Substitutions in a minibinder against adenosylcobinamide-phosphate guanylyltransferase

The target is adenosylcobinamide-phosphate guanylyltransferase from Bacillales: MHFVTGGYFNGKRNWVKENYTADQWISAYNNAALIEDDSLFSGSTVVLEGLEQWTKNLSEKMVLDEARVYLSRIFDRWLQWEKEDACRRLIIIGTDITKGIVPMEKADRNWRDLTGWVYQDLVTRCSRVDIIWYGLPQTIKGGDNK

The starting minibinder: GFYEKEGIEIPNDEEFEIAKKKAKKFGKNKENRNKLISFLQDLKEYVKEYMEDEKIAKEIISKYSELIEIAKAQ

Co-folded model of the target and the binder:
């Protein structure tokens, strides 16, 4: 799995479009639900965009420790789907929401806490991680020549 | 579009100091310098067109202009 992160308006979407031809693009910004069941993936290259929006929704609905465990199980299913076929590529895009002023409201703190934990859990499962900074990639995991 | 609803964050002083250091570092390579400048110029135009709060927009545009000048100076 390839995790692509970075701040708001740093060009994450465009960078992924330049580096992959997606067969399916699933975006939380278009109100798409979090995909739990990998049978809903179509084609070989799948982009899952807006992970921080899915964590926001979960942080409002679940106890945070339970939401973290729930997402870890989903990440294991996504990884398994990718591993089952050498042609499969799963790209996850999530905004780094830990930048700027710390929110004073409990809901916003819960969102930042869950997203931070979930990003750490996702990074451990990914073979590659990039931070996009004003259109420039910084590979922080898996920076091989391919 | 959907991305028009996402706010552009104003970097705090610490974040902006880090951004200036990165602009210097990337600005030493011609290809990275040109990409950074082009991206920030496009982002300035986006802020001008879509950001409703003129005072906040001017502040953000000023910060992006400073990063552009730092990158050019390398």
């Amino acid at each position: 799995m390839h995790f692509v992160t970075g701040g708001y308006f740093n060009g994450k979407r465009n960078w992924v479009k330049e580096n992959y031809t997606a067969d399916q693009w699933i975006s939380a910004y278009n109100n798409a639900a979090l995909i739990e069941d990998d049978s809903l993936f179509s084609g070989s290259t799948v982009v899952l965009e807006g992970l921080e929006q899915w964590t926001k929704n979960l942080s409002e609905k679940m106890v945070l420790d339970e939401a973290r465990v729930y997402l870890s199980r989903i990440f294991d299913r996504w990884l398994q789907w990718e591993k089952e076929d050498a042609c499969r590529r799963l790209i996850i895009i999530g905004t780094d929401i830990t930048k700027g002023i710390v929110p004073m409201e409990k809901a916003d703190r819960n969102w930042r806490d869950l997203t931070g934990w979930v990003y750490q859990d996702l990074v451990t499962r990914c073979s590659r991680v990039d931070i996009i900074w004003y259109g420039l990639p910084q590979t922080i995991k898996g920076g091989d020549n391919k | 579009g959907f991305y028009e609803k996402e706010g552009i964050e104003i970097p705090n002083d610490e974040e902006f100091e880090i951004a200036k250091k990165k602009a210097k570092k990337f600005g030493k390579n011609k290809e990275n310098r040109n990409k950074l400048i082009s991206f920030l110029q496009d982002l300035k135009e986006y802020v001008k067109e879509y950001m409703e709060d003129e005072k906040i927009a001017k502040e953000i545009i000023s910060k992006y202009s400073e990063l552009i000048e730092i990158a050019k100076a390398q």

All structures and effects on binding here are computed predictions, presumably reasonable but never measured.

Design 1. The predicted verdict on L40E is greatly reduced binding. In the starting binder, our first working design, L40 on helix 3 rests against target Y134. With glutamate there, the binder cannot be placed reliably on the target, probably because burying a charge beside that ring is costly.

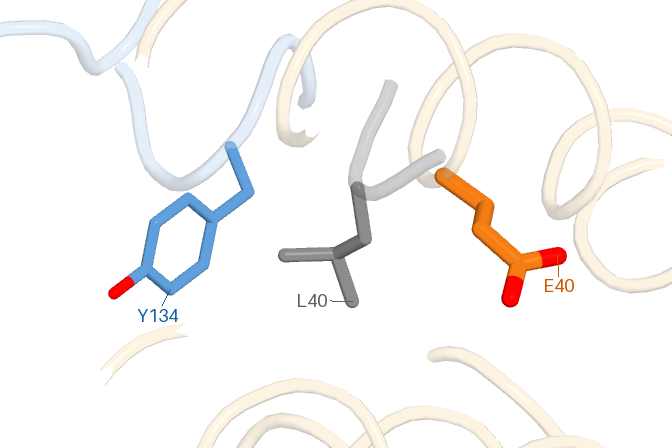
L40E overlaid on the earlier pose beside target Y134, with the old side chain gray, the new one orange and the target blue. In every panel, a dashed line is a polar contact in that particular model; a bond that most other predictions lack is treated as absent in the text.

Design 2. With the working design as the baseline, E52D leaves predicted affinity about the same. Neither acid makes a lasting contact with the target from this binder loop. Binder Y3 stops packing against target R13, apparently at little cost, and the substitution is not kept.

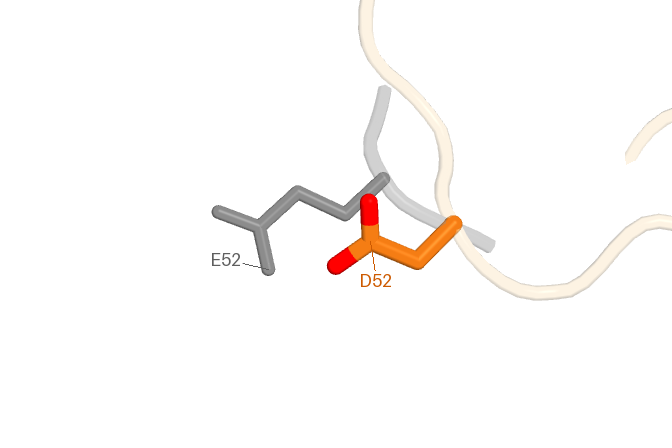
E52D, with no target residue near enough to draw.

Design 3. Due to Y3N and F39V, the modelled interaction is severely undermined. Binder Y3, on helix 1, normally hydrogen-bonds to target R13 and E49 and leans on Y29, while binder F39, on helix 3, covers target N10, G11, Y134 and G135. With both rings gone, no convincing complex emerges, and we cannot apportion the blame.

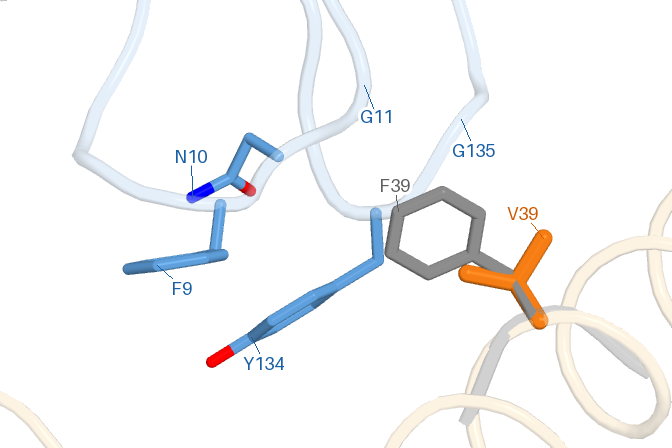
F39V overlaid on the earlier pose, among target F9, N10, G11, Y134 and G135.

Design 4. With F39I and L43M, the binder is expected to hold the target far less firmly. L43 sits a turn beyond F39 on binder helix 3, against target F9 and Y134. Both replacements are hydrophobic, yet the binding mode becomes uncertain. This suggests that the surface is selective about shape, although either substitution could be responsible.

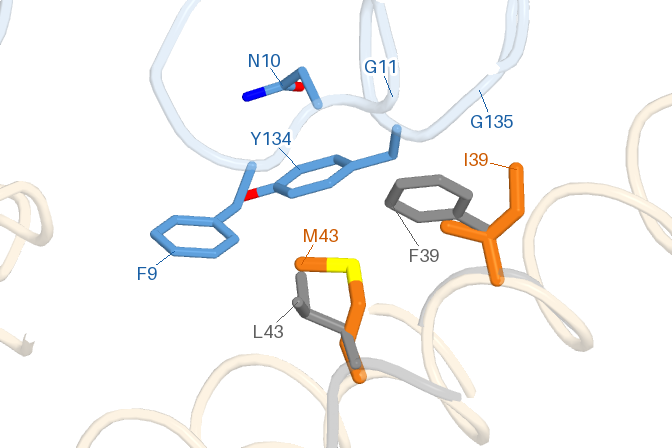
F39I and L43M superposed on the earlier pose, with target F9, N10, G11, Y134 and G135.

Design 5. Relative to the working design, E15R is predicted to strongly disfavor complex formation. E15, on binder helix 2, lies against target K99 and hydrogen-bonds to the backbone of G100. Arginine would forfeit that acceptor and bring a positive charge near the lysine, which may be why no dependable pose is found.

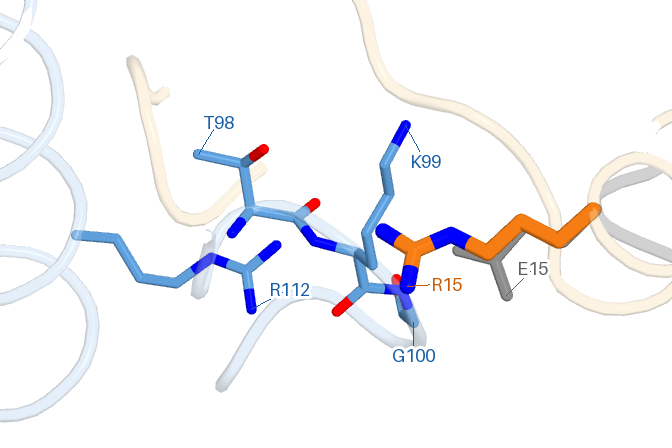
E15R overlaid on the earlier pose, near target T98, K99, G100 and R112.

Design 6. The binder carrying Y64F underperforms the working design in predicted binding. Either ring on binder helix 4 meets target Y134, but the pose shifts: binder Y3 stops packing against target R13 and Y29, and binder E15 loses its hydrogen bond to target G100. Those indirect losses may contribute. The starting sequence remains the working design.

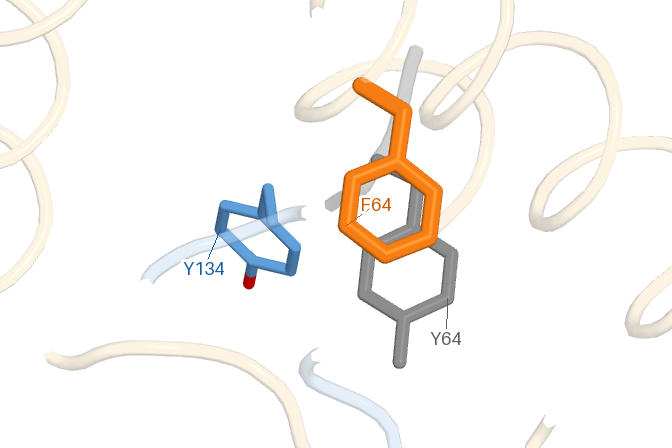
Y64F beside target Y134.

Design 7. For F39Q, the computed verdict is much weaker binding. This time binder F39 changes alone, and that is enough to leave the complex poorly defined. A flat ring presumably lies well over the backbone at target G11 and G135, where a flexible, polar glutamine would offer less surface and be harder to bury.

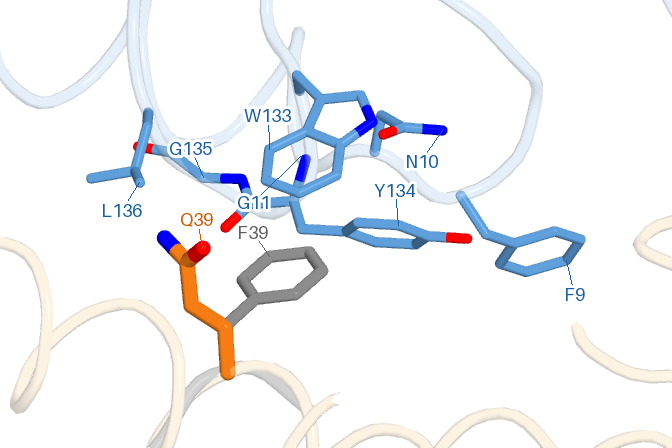
F39Q superposed on the earlier pose, with target F9 to G11 and W133 to L136.

Design 8. Against the working design, P11F with Y64F raises predicted affinity. Binder P11, in a loop, has no persistent target contact, whereas F11 reaches target Y134, which binder F64 also touches. The pose shifts, and packing is lost from binder Y3 to target R13 and Y29 and from binder L36 to target Y134. Since Y64F alone is unfavorable, the gain points to P11F, at least in this pairing, plausibly through added aromatic packing. Both substitutions enter the working design.

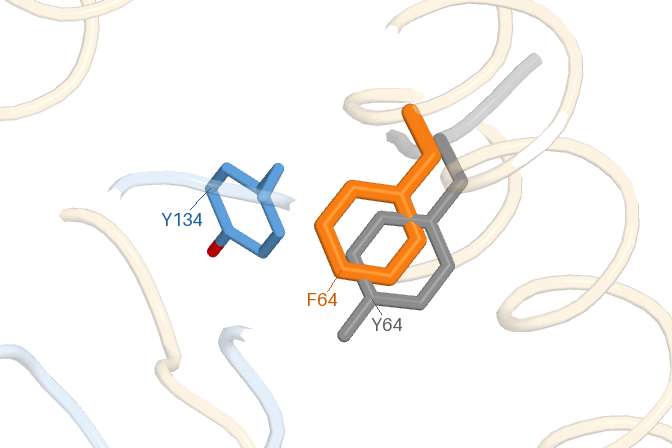
Y64F, one substitution of the pair, next to target Y134.

Design 9. Due to F2K, the predicted interaction is reinforced. Binder F2, on helix 1, contacts target I97 in the working design, while lysine finds no regular partner. The binder also moves, and its E15 loses the hydrogen bond to target G100, so the contacts do not explain the gain. Lysine may simply suit an exposed position. F2K joins P11F and Y64F in the working design.

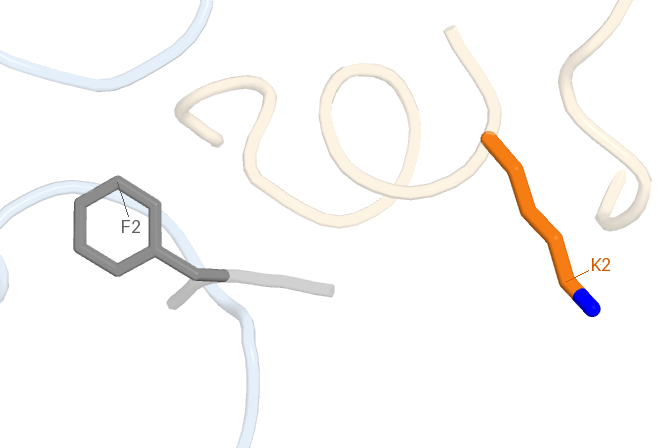
F2K with the old binder overlaid on the new pose, and no target residue near enough to draw.

Design 10. With L43S, the modelled binder grips the target much less firmly. Leucine bridges target F9 and Y134, and the small, polar serine keeps hold of neither. In the altered pose binder E15 meets target K99, but binder I8 leaves target F9 and binder K22 loses its hydrogen bond to target Q138. Removing the bridge seems to loosen the wider interface.

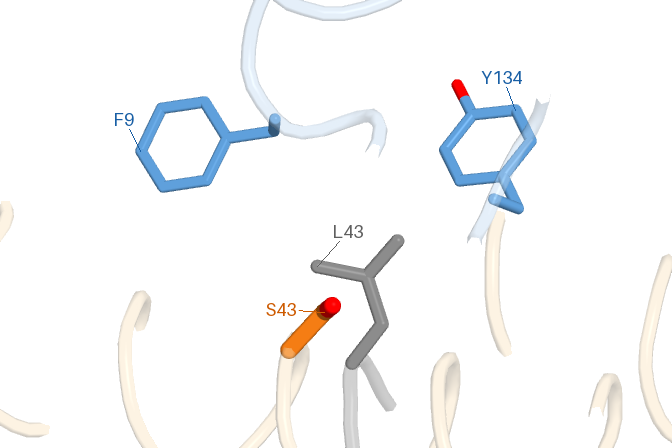
L43S with target F9 and Y134.

Design 11. Compared with the working design, A19N is expected to disfavor complex formation. A19, on binder helix 2, only grazes target W133, whereas asparagine packs against it and adds a hydrogen bond. The binder shifts, however, and while its E15 gains contact with target K99, its K22 loses the bond to target Q138 and its L36 leaves target L136. The larger side chain may gain its hydrogen bond at the expense of the surrounding fit, and A19 stays.

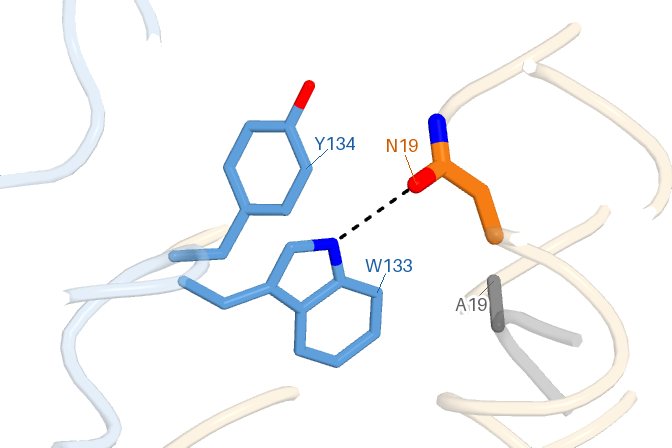
A19N beside target W133 and Y134.

Design 12. Carrying F11L and F26L, the binder falls far short of the working design in predicted binding. Binder L11 hardly reaches target Y134, where F11 packs. On binder helix 2, L26 keeps the contacts of F26 with target W133 and L136 but misses Q138, and binder L36 also comes off target L136. Lost aromatic surface is a likely cause, though the two effects cannot be separated.

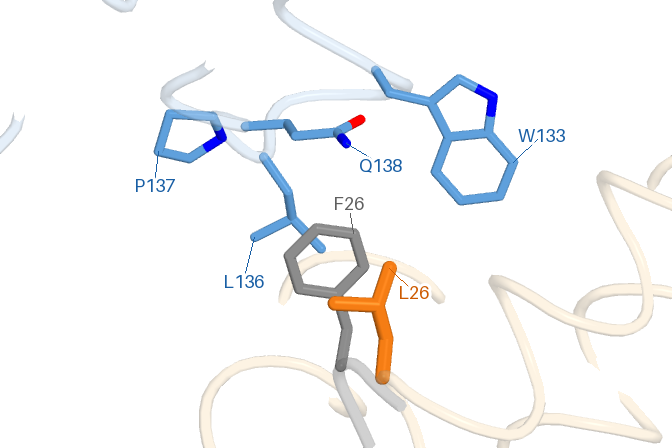
F26L with target W133, L136, P137 and Q138.

Design 13. The predicted verdict on K5Q with L40A is sharply reduced binding. K5, on binder helix 1, merely brushes target F9, while binder L40 sits against target Y134. The variant has no trustworthy placement. Design 1 makes the loss of leucine the natural suspect, but this pair does not isolate it.

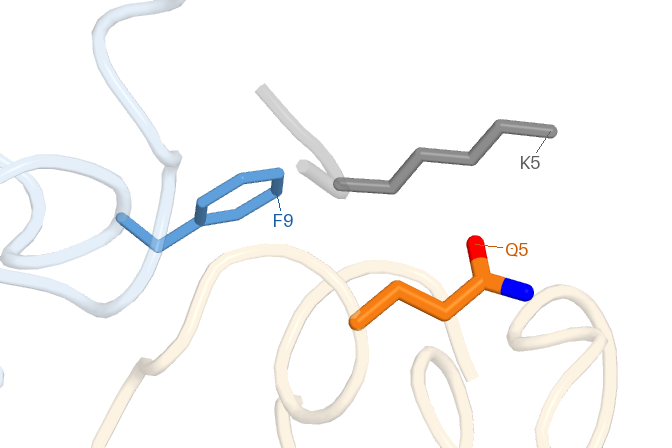
K5Q overlaid on the earlier pose, near target F9.

Design 14. Taking the working design as the baseline, Y46F greatly lowers computed affinity. Y46, on binder helix 3, lies against target F9, and without its hydroxyl the binder has no well-defined position on the target. No hydrogen bond from that hydroxyl to the target is evident, so the contacts leave this large effect unexplained.

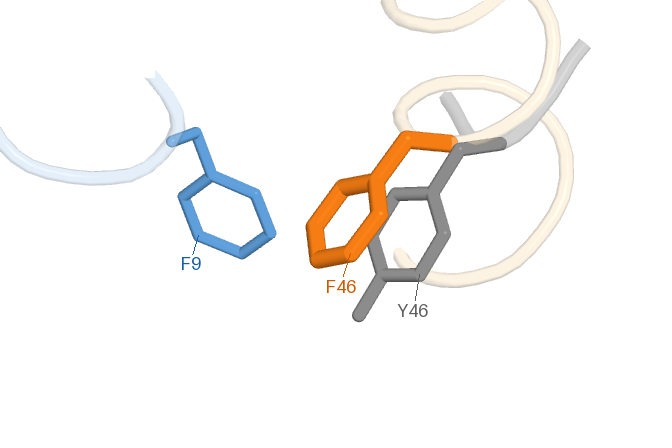
Y46F superposed on the earlier pose, beside target F9.

Design 15. Due to I10A and N32A, the modelled interaction is badly weakened. Binder loop residue I10 packs against target I101, whereas alanine only skims G100. On binder helix 3, position 32 touches target L136 before and after, although the pose moves. The lost hydrophobic contact in the loop is a plausible cause, but neither substitution is tested alone.

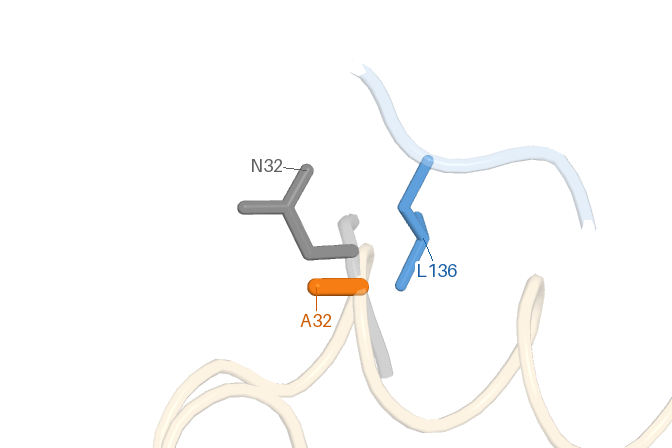
N32A next to target L136.

Design 16. With L43Y, the binder is predicted to hold the target less firmly. Tyrosine keeps the contact with target F9 but gives up Y134, and in the shifted pose binder E15 regains target K99 and the backbone hydrogen bond to G100. The penalty is milder than with serine, perhaps because part of the bridge survives. L43 is retained.

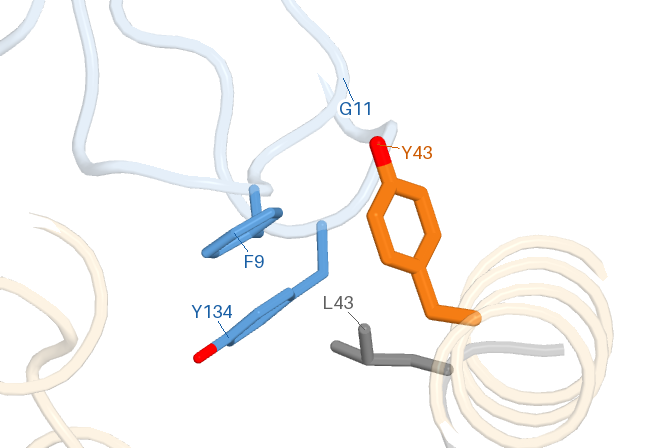
L43Y among target F9, G11 and Y134.

Design 17. Relative to the working design, L40T strongly disfavors complex formation in the prediction. Threonine still touches target Y134, and binder L36 and L67 now reach it too, but binder F11 loses that ring and binder L36 leaves target L136. As with glutamate and alanine, a less hydrophobic side chain seems a poor stand-in for leucine, and the substitution is dropped.

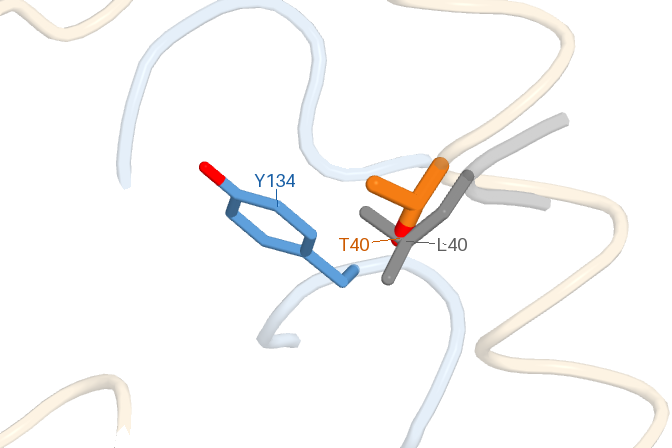
L40T beside target Y134.

The best design overall carries F2K, P11F and Y64F, and is predicted to bind far better than the start: GKYEKEGIEIFNDEEFEIAKKKAKKFGKNKENRNKLISFLQDLKEYVKEYMEDEKIAKEIISKFSELIEIAKAQ

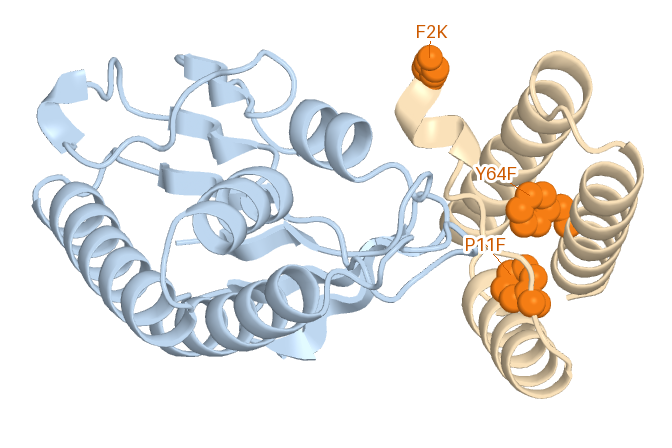
The final complex, with the target pale blue, the binder pale orange and the side chains changed by F2K, P11F and Y64F as orange spheres.

The predictions favor a binder that surrounds target Y134 and F9 with well-fitted hydrophobic side chains. Binder helix 3 carries much of this, with an aromatic F39 over the target's glycine-containing loops, leucine at 40 against Y134, leucine at 43 spanning both target rings, and tyrosine at 46 against F9. Phenylalanine at binder position 11 adds to the packing around target Y134, and F64 is carried forward only in its company. In the same binder loop as F11, I8 meets target F9, I10 meets target I101, and E9 hydrogen-bonds to target Y134.

A second patch, target W133, L136 and Q138, is covered by binder K22, F26, N32, K35 and L36. Here the predictions favor keeping the neighboring binder position 19 small and, less certainly, keeping the ring at 26 and the hydrogen bond from K22. At binder position 2 they prefer lysine to phenylalanine, despite its lack of target contacts.

They argue against smaller or polar side chains at binder positions 39, 40 and 43, tyrosine at 43, removal of the Y46 hydroxyl and, at least in the starting pose, arginine at 15. An added contact or hydrogen bond is no assurance of better predicted binding if the packing around it is disturbed.